# Minibinder design against a putative GNAT family acetyltransferase

The target was a putative GNAT family acetyltransferase from Kribbella shirazensis.

Target sequence: MNDQISYVHAPGKHRYEIRDGETVAGFTQYRLPDDEHVDFVHTEVDEAYNGRGLASGVVGFALADVRAAGKRIIPHCPYVAAWIKRHPGEYDDITDWPRPRG

Starting binder sequence: GSEEEEKERLLRELREEIKEKIESENLFEAFMKALKEIDPTMYEVFRDYVEEARLSREEIKRRLRQFVALKIDDYDVEELREMLERLRRIR

Predicted structure:
């Protein structure tokens, strides 16, 4: 664990944040389409924090929190979708995949 | 330098290569073929995203650049070297 880096849920902003002290270094953003789903729509990390695995860290934190809340995941964000596929067996059971057309 | 310095250098160089290949009218399809070979999961996820969201060609390029840049942050040094070498052969 980095001494300065934390992952924090900011429910008022509908996102999970990567924080370096008081600085927001990045986040994964969601929408709440209903009471049962968390719909992840966008993930970003500030350029100053590249190369440290922070996007993976905050997504892992967020998905664990969604499971603890008894909710399901919609991975509209392609980074979150790729993350779930790269961690098979971890969150597949609570993931509702967006339907591709055709 | 140190392994951290080498990783930072590789990421910077790789991001420049990705930008060039995605923005080039003549190299984009070769880039997509290379991506499918290097990281099939990334390719498959992005393809499904494009189809689901019905992205225009310009949106595809912009979103792809953002997505690939974020995903390579997860790579180790060997993965970064391999991708950089592969992309540099696209001409």
């Amino acid at each position: 664990m980095n001494d300065q880096i934390s992952y924090v849920h900011a429910p008022g902003k509908h996102r999970y944040e990567i924080r370096d002290g008081e600085t927001v270094a990045g986040f994964t953003q969601y929408r709440l389409p209903d009471d049962e789903h968390v719909d992840f729509v966008h993930t970003e990390v500030d350029e100053a924090y590249n190369g440290r695995g922070l996007a993976s860290g905050v997504v892992g934190f967020a998905l664990a929190d969604v499971r603890a809340a008894g909710k399901r995941i919609i991975p509209h964000c392609p980074y979150v979708a790729a993350w779930i596929k790269r961690h098979p067996g971890e969150y597949d059971d609570i993931t509702d995949w967006p339907r591709p057309r055709g | 330098g140190s392994e951290e310095e080498e990783k930072e250098r590789l990421l910077r160089e790789l991001r420049e290569e990705i930008k060039e290949k995605i923005e080039s009218e003549n190299l984009f399809e070769a880039f997509m073929k290379a991506l499918k070979e290097i990281d099939p999961t990334m390719y498959e996820v992005f393809r499904d995203y494009v189809e689901e969201a019905r992205l225009s060609r310009e949106e595809i390029k912009r979103r792809l650049r953002q997505f690939v840049a974020l995903k390579i942050d997860d790579y180790d040094v060997e993965e970064l070297r391999e991708m950089l070498e592969r992309l540099r052969r696209i001409r």

All structures and binding outcomes here were predicted from modeled complexes, not measured.

## Trial 1: R15Y

Grafting R15Y onto the parent sequence (the best design so far, here the starting one) loosened its predicted grip on the target. Arg15, in the binder's first helix, had hydrogen-bonded to target Asn50. Tyrosine still touched that residue but made no such bond, which may have contributed to the loss.

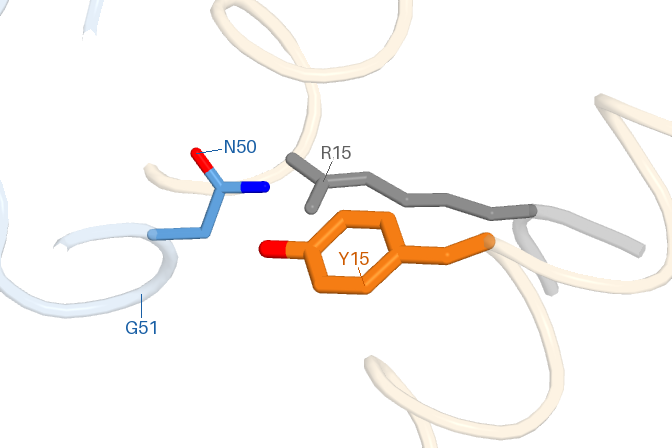
R15Y near target Asn50 and Gly51, with the old side chain gray, the new one orange and target residues blue. Throughout, dashed lines are the polar contacts of just the one model drawn; the discussion ignores those that don't recur across predictions.

## Trial 2: D74L

The D74L variant was expected to bind far more weakly than the parent sequence. Asp74, in binder helix 4, had hydrogen-bonded to target Tyr79. Leucine lay against target Tyr79, Trp83 and Arg86, and its backbone bonded to Arg86, but these gains apparently could not replace the carboxylate's bond to the tyrosine.

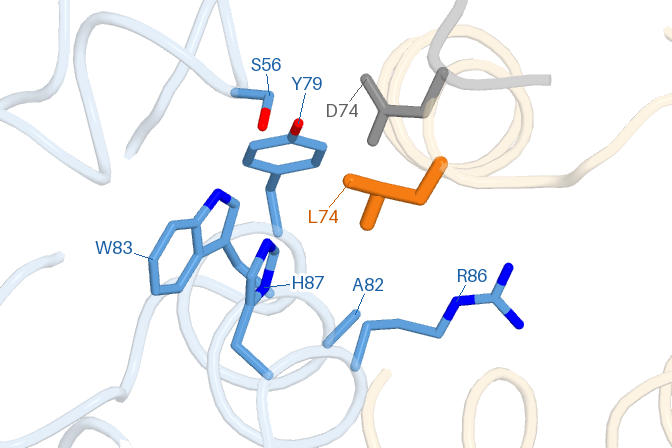
D74L with target Tyr79, Trp83 and Arg86.

## Trial 3: K7V

Modeling suggested that, upon K7V, the binder lost affinity for the target. Lys7 had reached from helix 1 to hydrogen-bond with the backbone of target Gly51. Valine, short and lacking a side-chain donor, made no lasting contact, which probably left that target loop less well held.

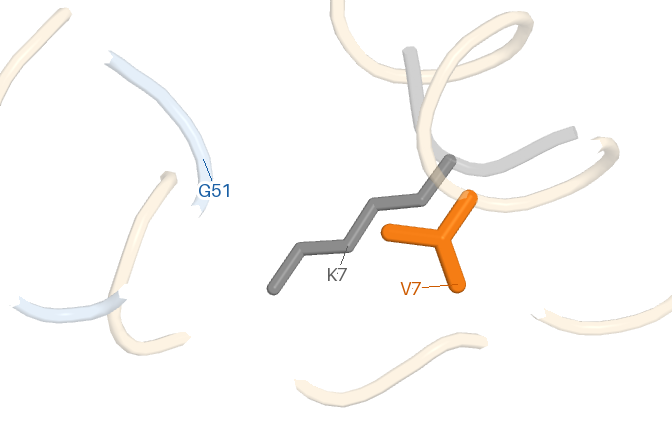
K7V beside target Gly51.

## Trial 4: E51Q

With E51Q introduced, the computed verdict for binding was essentially no change. Glu51, in binder helix 3, had only grazed target Pro100 and Arg101, and glutamine just brushed Arg99. A neutral polar side chain of similar size seemed to serve as well as the acid, but the replacement was not kept.

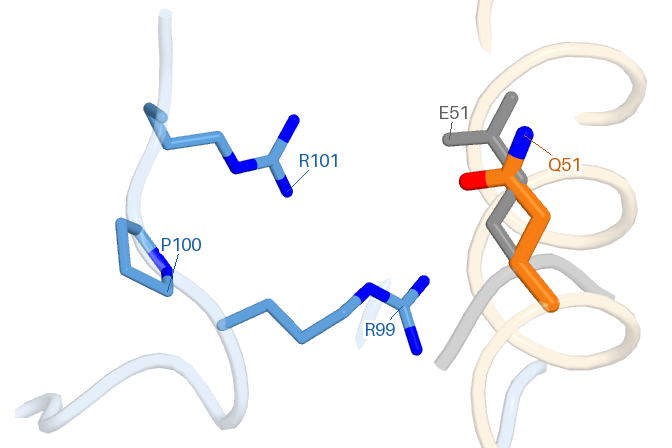
E51Q near target Arg99, Pro100 and Arg101.

## Trial 5: A69N

Against the target, the A69N variant performed better in the predictions than the parent sequence. Neither alanine nor asparagine at this helix 4 position stayed in contact with the target, so the contacts did not explain the gain. A69N was carried forward into the parent sequence.

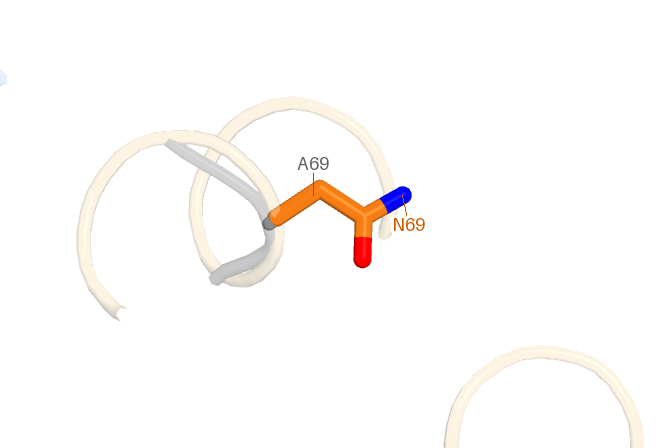
A69N, with no target residue close enough to draw.

## Trial 6: V68A

When the binder carried V68A, its predicted affinity fell sharply. Position 68, in helix 4, had no stable target contact before or after. Yet the binder shifted on the target, its Lys7 leaving target Gly51 and its Thr41 leaving target Lys85. Valine's extra bulk may have braced the helices that present those residues.

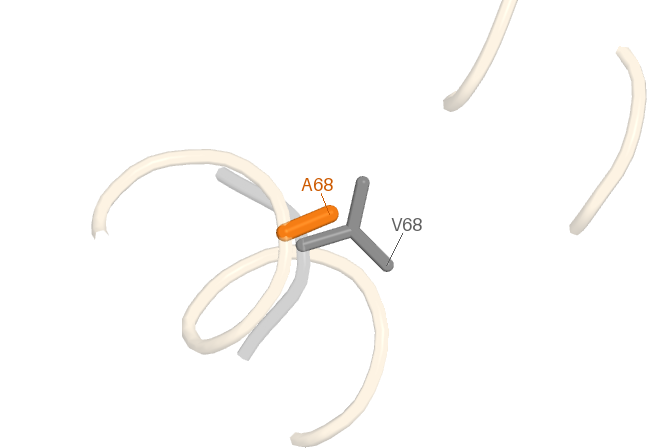
V68A, with no target residue within drawing range.

## Trial 7: M42L

Grafting M42L onto the parent sequence greatly loosened its modeled grip. Neither side chain at this helix 3 position engaged the target, but binder Lys7 lost target Gly51, and binder Glu52 lost target Pro98. The effect was presumably indirect: branched leucine may have fitted the binder's fold less well than flexible methionine.

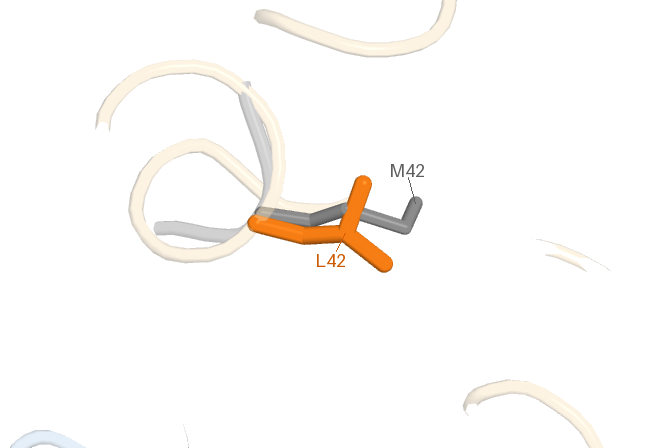
M42L, with no target residue near enough to show.

## Trial 8: V45F

The V45F variant was predicted to bind more weakly than the parent sequence. Val45, in binder helix 3, had nestled against target Pro78, Ala81, Ala82 and Lys85. Phenylalanine kept those contacts and reached target Trp97, but the binder moved, forming new polar contacts elsewhere while its Lys7 let go of target Gly51. The ring was probably too large for the original fit.

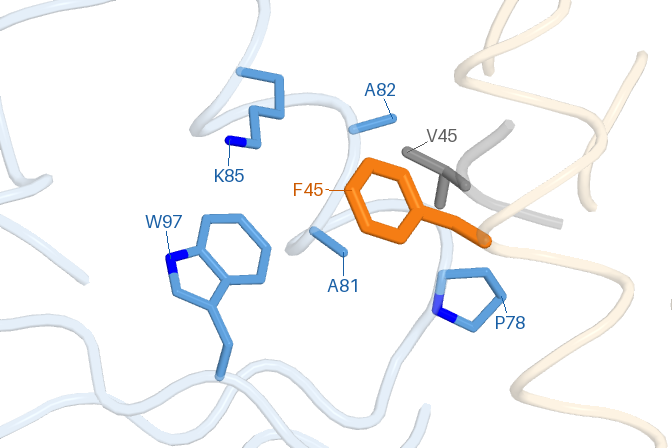
V45F among target Pro78, Ala81, Ala82, Lys85 and Trp97.

## Trial 9: D74A

Modeling suggested that, upon D74A, the binder lost much of its affinity. The complex could not be modeled reliably, so no new contacts could be read. Alanine, like leucine, lacks a side-chain acceptor for the hydroxyl of target Tyr79, which supported the inference that the bond from binder Asp74 mattered.

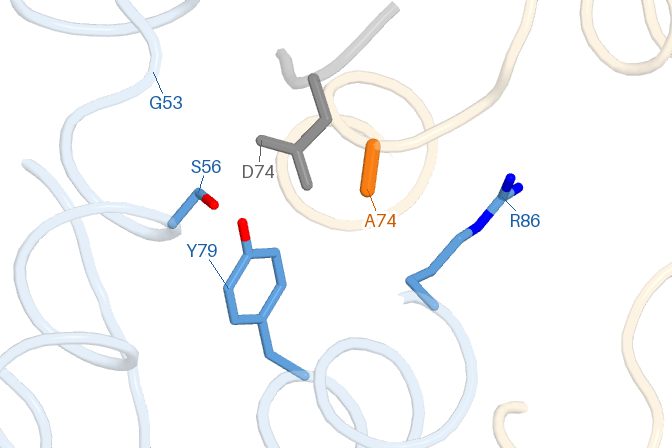
D74A with target Gly53, Ser56, Tyr79 and Arg86.

## Trial 10: F67M

With F67M introduced, the computed verdict was severe impairment. Phe67, in binder helix 4, had covered target Pro78, Tyr79 and Ala82, whereas methionine reached only Pro78. Binder Lys71 also slipped off target Ala82, and binder Asp74 no longer rested against target Tyr79. This patch seemed to need the ring's broad, rigid face.

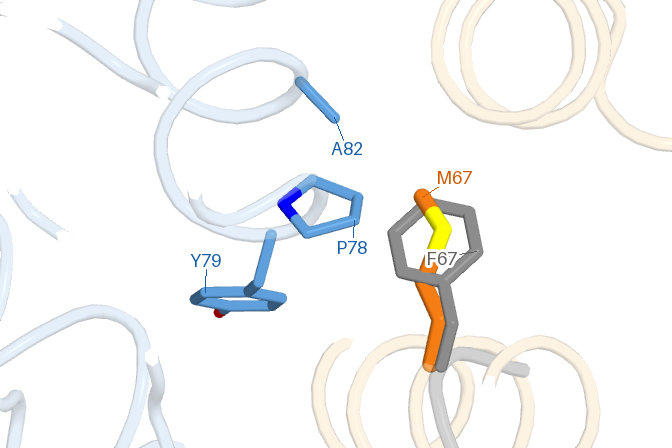
F67M against target Pro78, Tyr79 and Ala82.

## Trial 11: E51L

Against the target, the E51L variant performed far worse in the predictions than the parent sequence. Glutamate had only skimmed target Pro100, and leucine held no contact. Nearby, binder Tyr49 gained contacts with target Pro75, His76 and Ala81, while binder Glu52 lost target Pro98. These changes did not clearly explain the drop, though glutamine's earlier tolerance suggested a preference for polarity here.

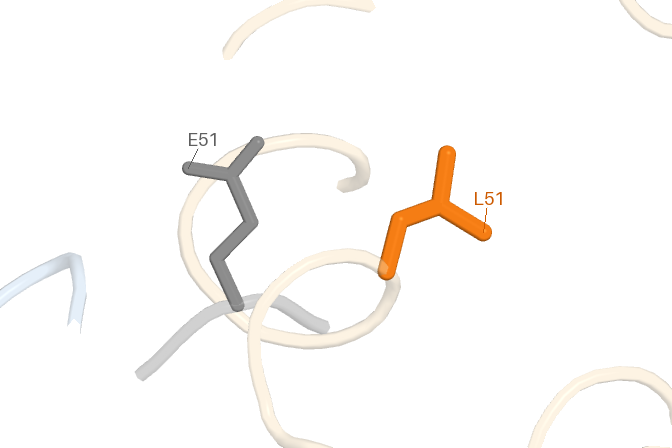
E51L, with the old binder laid onto the new pose and no target residue close enough to draw.

## Trial 12: L70F

When the binder carried L70F, its expected affinity fell steeply. Leu70, in helix 4, had sat among target Thr43, Val45, Ala55 and Tyr79. With phenylalanine, the binder had no trustworthy placement. The ring may have been too bulky for this largely nonpolar pocket.

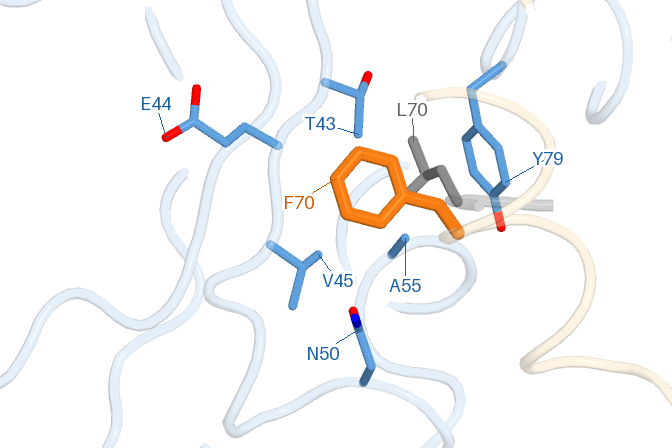
L70F with target Thr43, Val45, Ala55 and Tyr79.

## Trial 13: L70D

Grafting L70D onto the parent sequence drastically loosened its predicted grip, and the binder's position was again uncertain. Aspartate branches like leucine but is shorter and charged. Burying it beside target Val45 and Ala55 would probably have cost its hydration without restoring the hydrophobic contact.

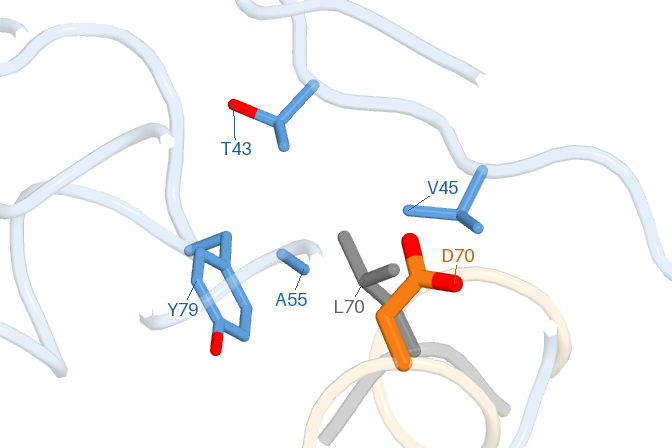
L70D amid target Thr43, Val45, Ala55 and Tyr79.

## Trial 14: E52Y

The E52Y variant was expected to bind more strongly than the parent sequence. In helix 3, binder Glu52 had lain along target Pro98, Arg99 and Pro100 in the starting design. Tyrosine rested against target His76 and Pro98 and hydrogen-bonded to the His76 backbone. A ring with a polar tip plausibly suited this site by supplying both surface contact and a directional bond. E52Y joined A69N in the parent sequence.

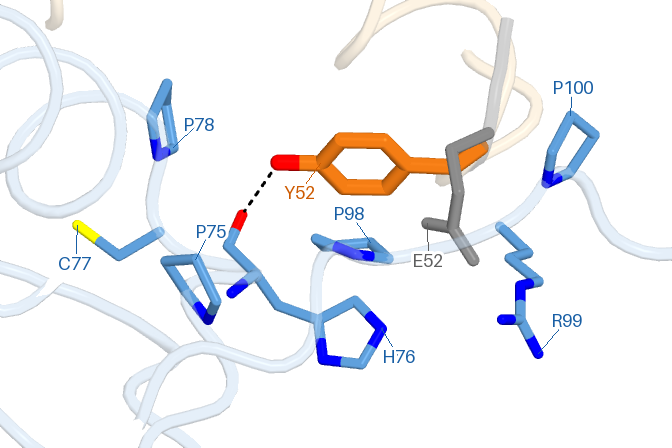
E52Y near target His76, Pro98, Arg99 and Pro100.

## Trial 15: L70N

Modeling suggested that, upon L70N, the binder suffered a large loss of affinity. Asparagine hydrogen-bonded to the backbone of target Thr43 and still touched Tyr79, but gave up target Val45 and Ala55. Taken with the phenylalanine and aspartate results, this pointed to a pocket that favored both leucine's size and its nonpolar character.

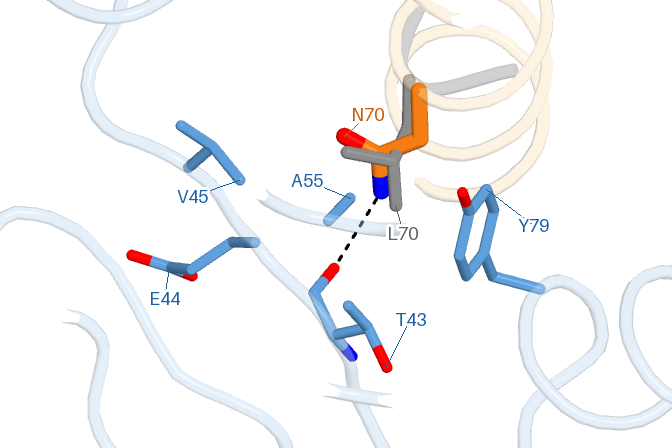
L70N with target Thr43, Val45, Ala55 and Tyr79.

## Trial 16: Y52N

With Y52N introduced, the predicted verdict was major impairment. Asparagine hydrogen-bonded to target Arg99 but lost tyrosine's hold on target His76 and Pro98, and binder Lys7 came away from target Gly51. A hydrogen bond alone seemed insufficient here without the ring's reach and surface.

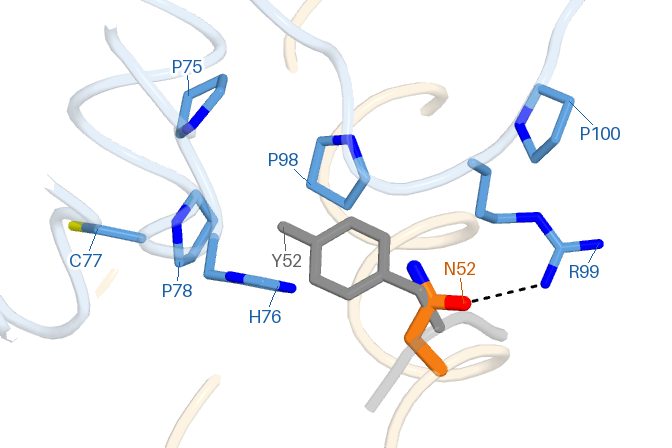
Y52N near target His76, Pro98 and Arg99.

## Trial 17: R15H

Against the target, the R15H variant was predicted to perform on par with the parent sequence. By this stage binder Arg15 only grazed target Asn50, as did histidine, so there was probably little to lose, unlike in trial 1. Binder Asp73 gained bonds to the backbone of target Gly51 and Gly53 without a clear benefit, and Arg15 was retained.

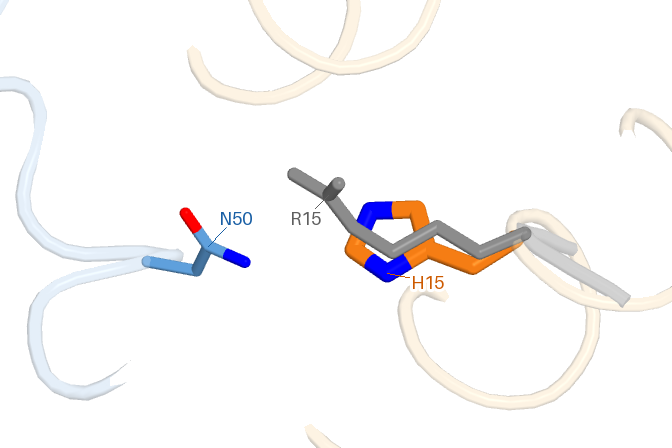
R15H beside target Asn50.

## Trial 18: E8Q

When the binder carried E8Q, its computed affinity held about steady. Glu8, in helix 1, had made no persistent target contact, and glutamine merely brushed target Asn50 and Gly51. Binder Asp73 gained a bond to the backbone of target Gly51, while binder Lys7 no longer rested against that residue. The charge at position 8 appeared dispensable, and the replacement was not adopted.

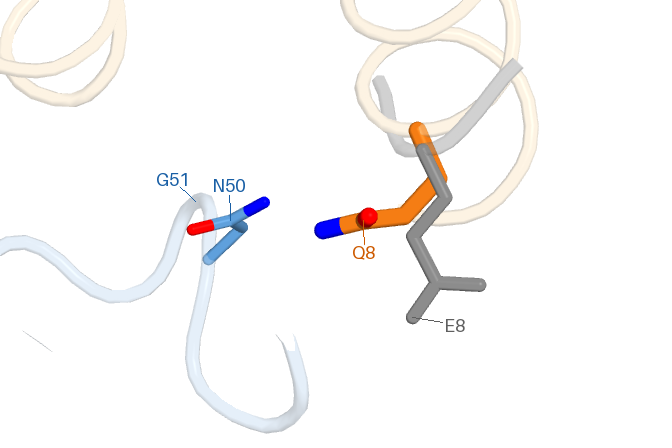
E8Q near target Asn50 and Gly51.

## The final design

The best design was E52Y+A69N, which had a confidently modeled interface and far better predicted binding than the starting design.

Final binder sequence: GSEEEEKERLLRELREEIKEKIESENLFEAFMKALKEIDPTMYEVFRDYVEYARLSREEIKRRLRQFVNLKIDDYDVEELREMLERLRRIR

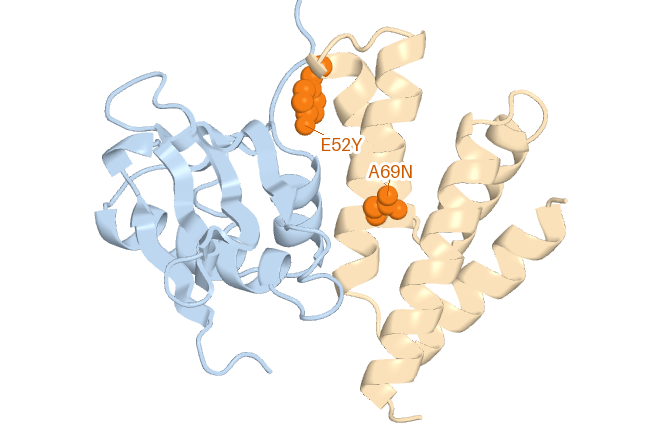
The whole final complex, with the target pale blue, the binder pale orange and the side chains that differ from the start as orange spheres.

## What this target wants from a binder

The predictions favored a closely fitted hydrophobic center on binder helices 3 and 4. It called for leucine at 70 in the pocket of target Thr43, Val45, Ala55 and Tyr79, an aromatic ring at 67 over target Pro78, Tyr79 and Ala82, and a compact nonpolar residue at 45 against target Pro78, Ala81, Ala82 and Lys85.

Around that center, they favored specific polar partners: binder Asp74 for target Tyr79, binder Lys7 for the backbone of target Gly51, and binder Tyr52 for target His76 and Pro98. In the final model, binder Asp39 also formed a salt bridge with target Arg86, and binder Arg54 bonded to the backbone of target Gly102, though neither position was tested.

The predictions disfavored phenylalanine at binder positions 45 and 70, polar side chains at 70, nonpolar ones at 74, leucine at 51, and loss of the rings at 52 and 67. Positions without direct contact also counted: Met42, Val68 and Asn69 were each preferred over the alternative modeled, possibly through their effect on the binder's own fold.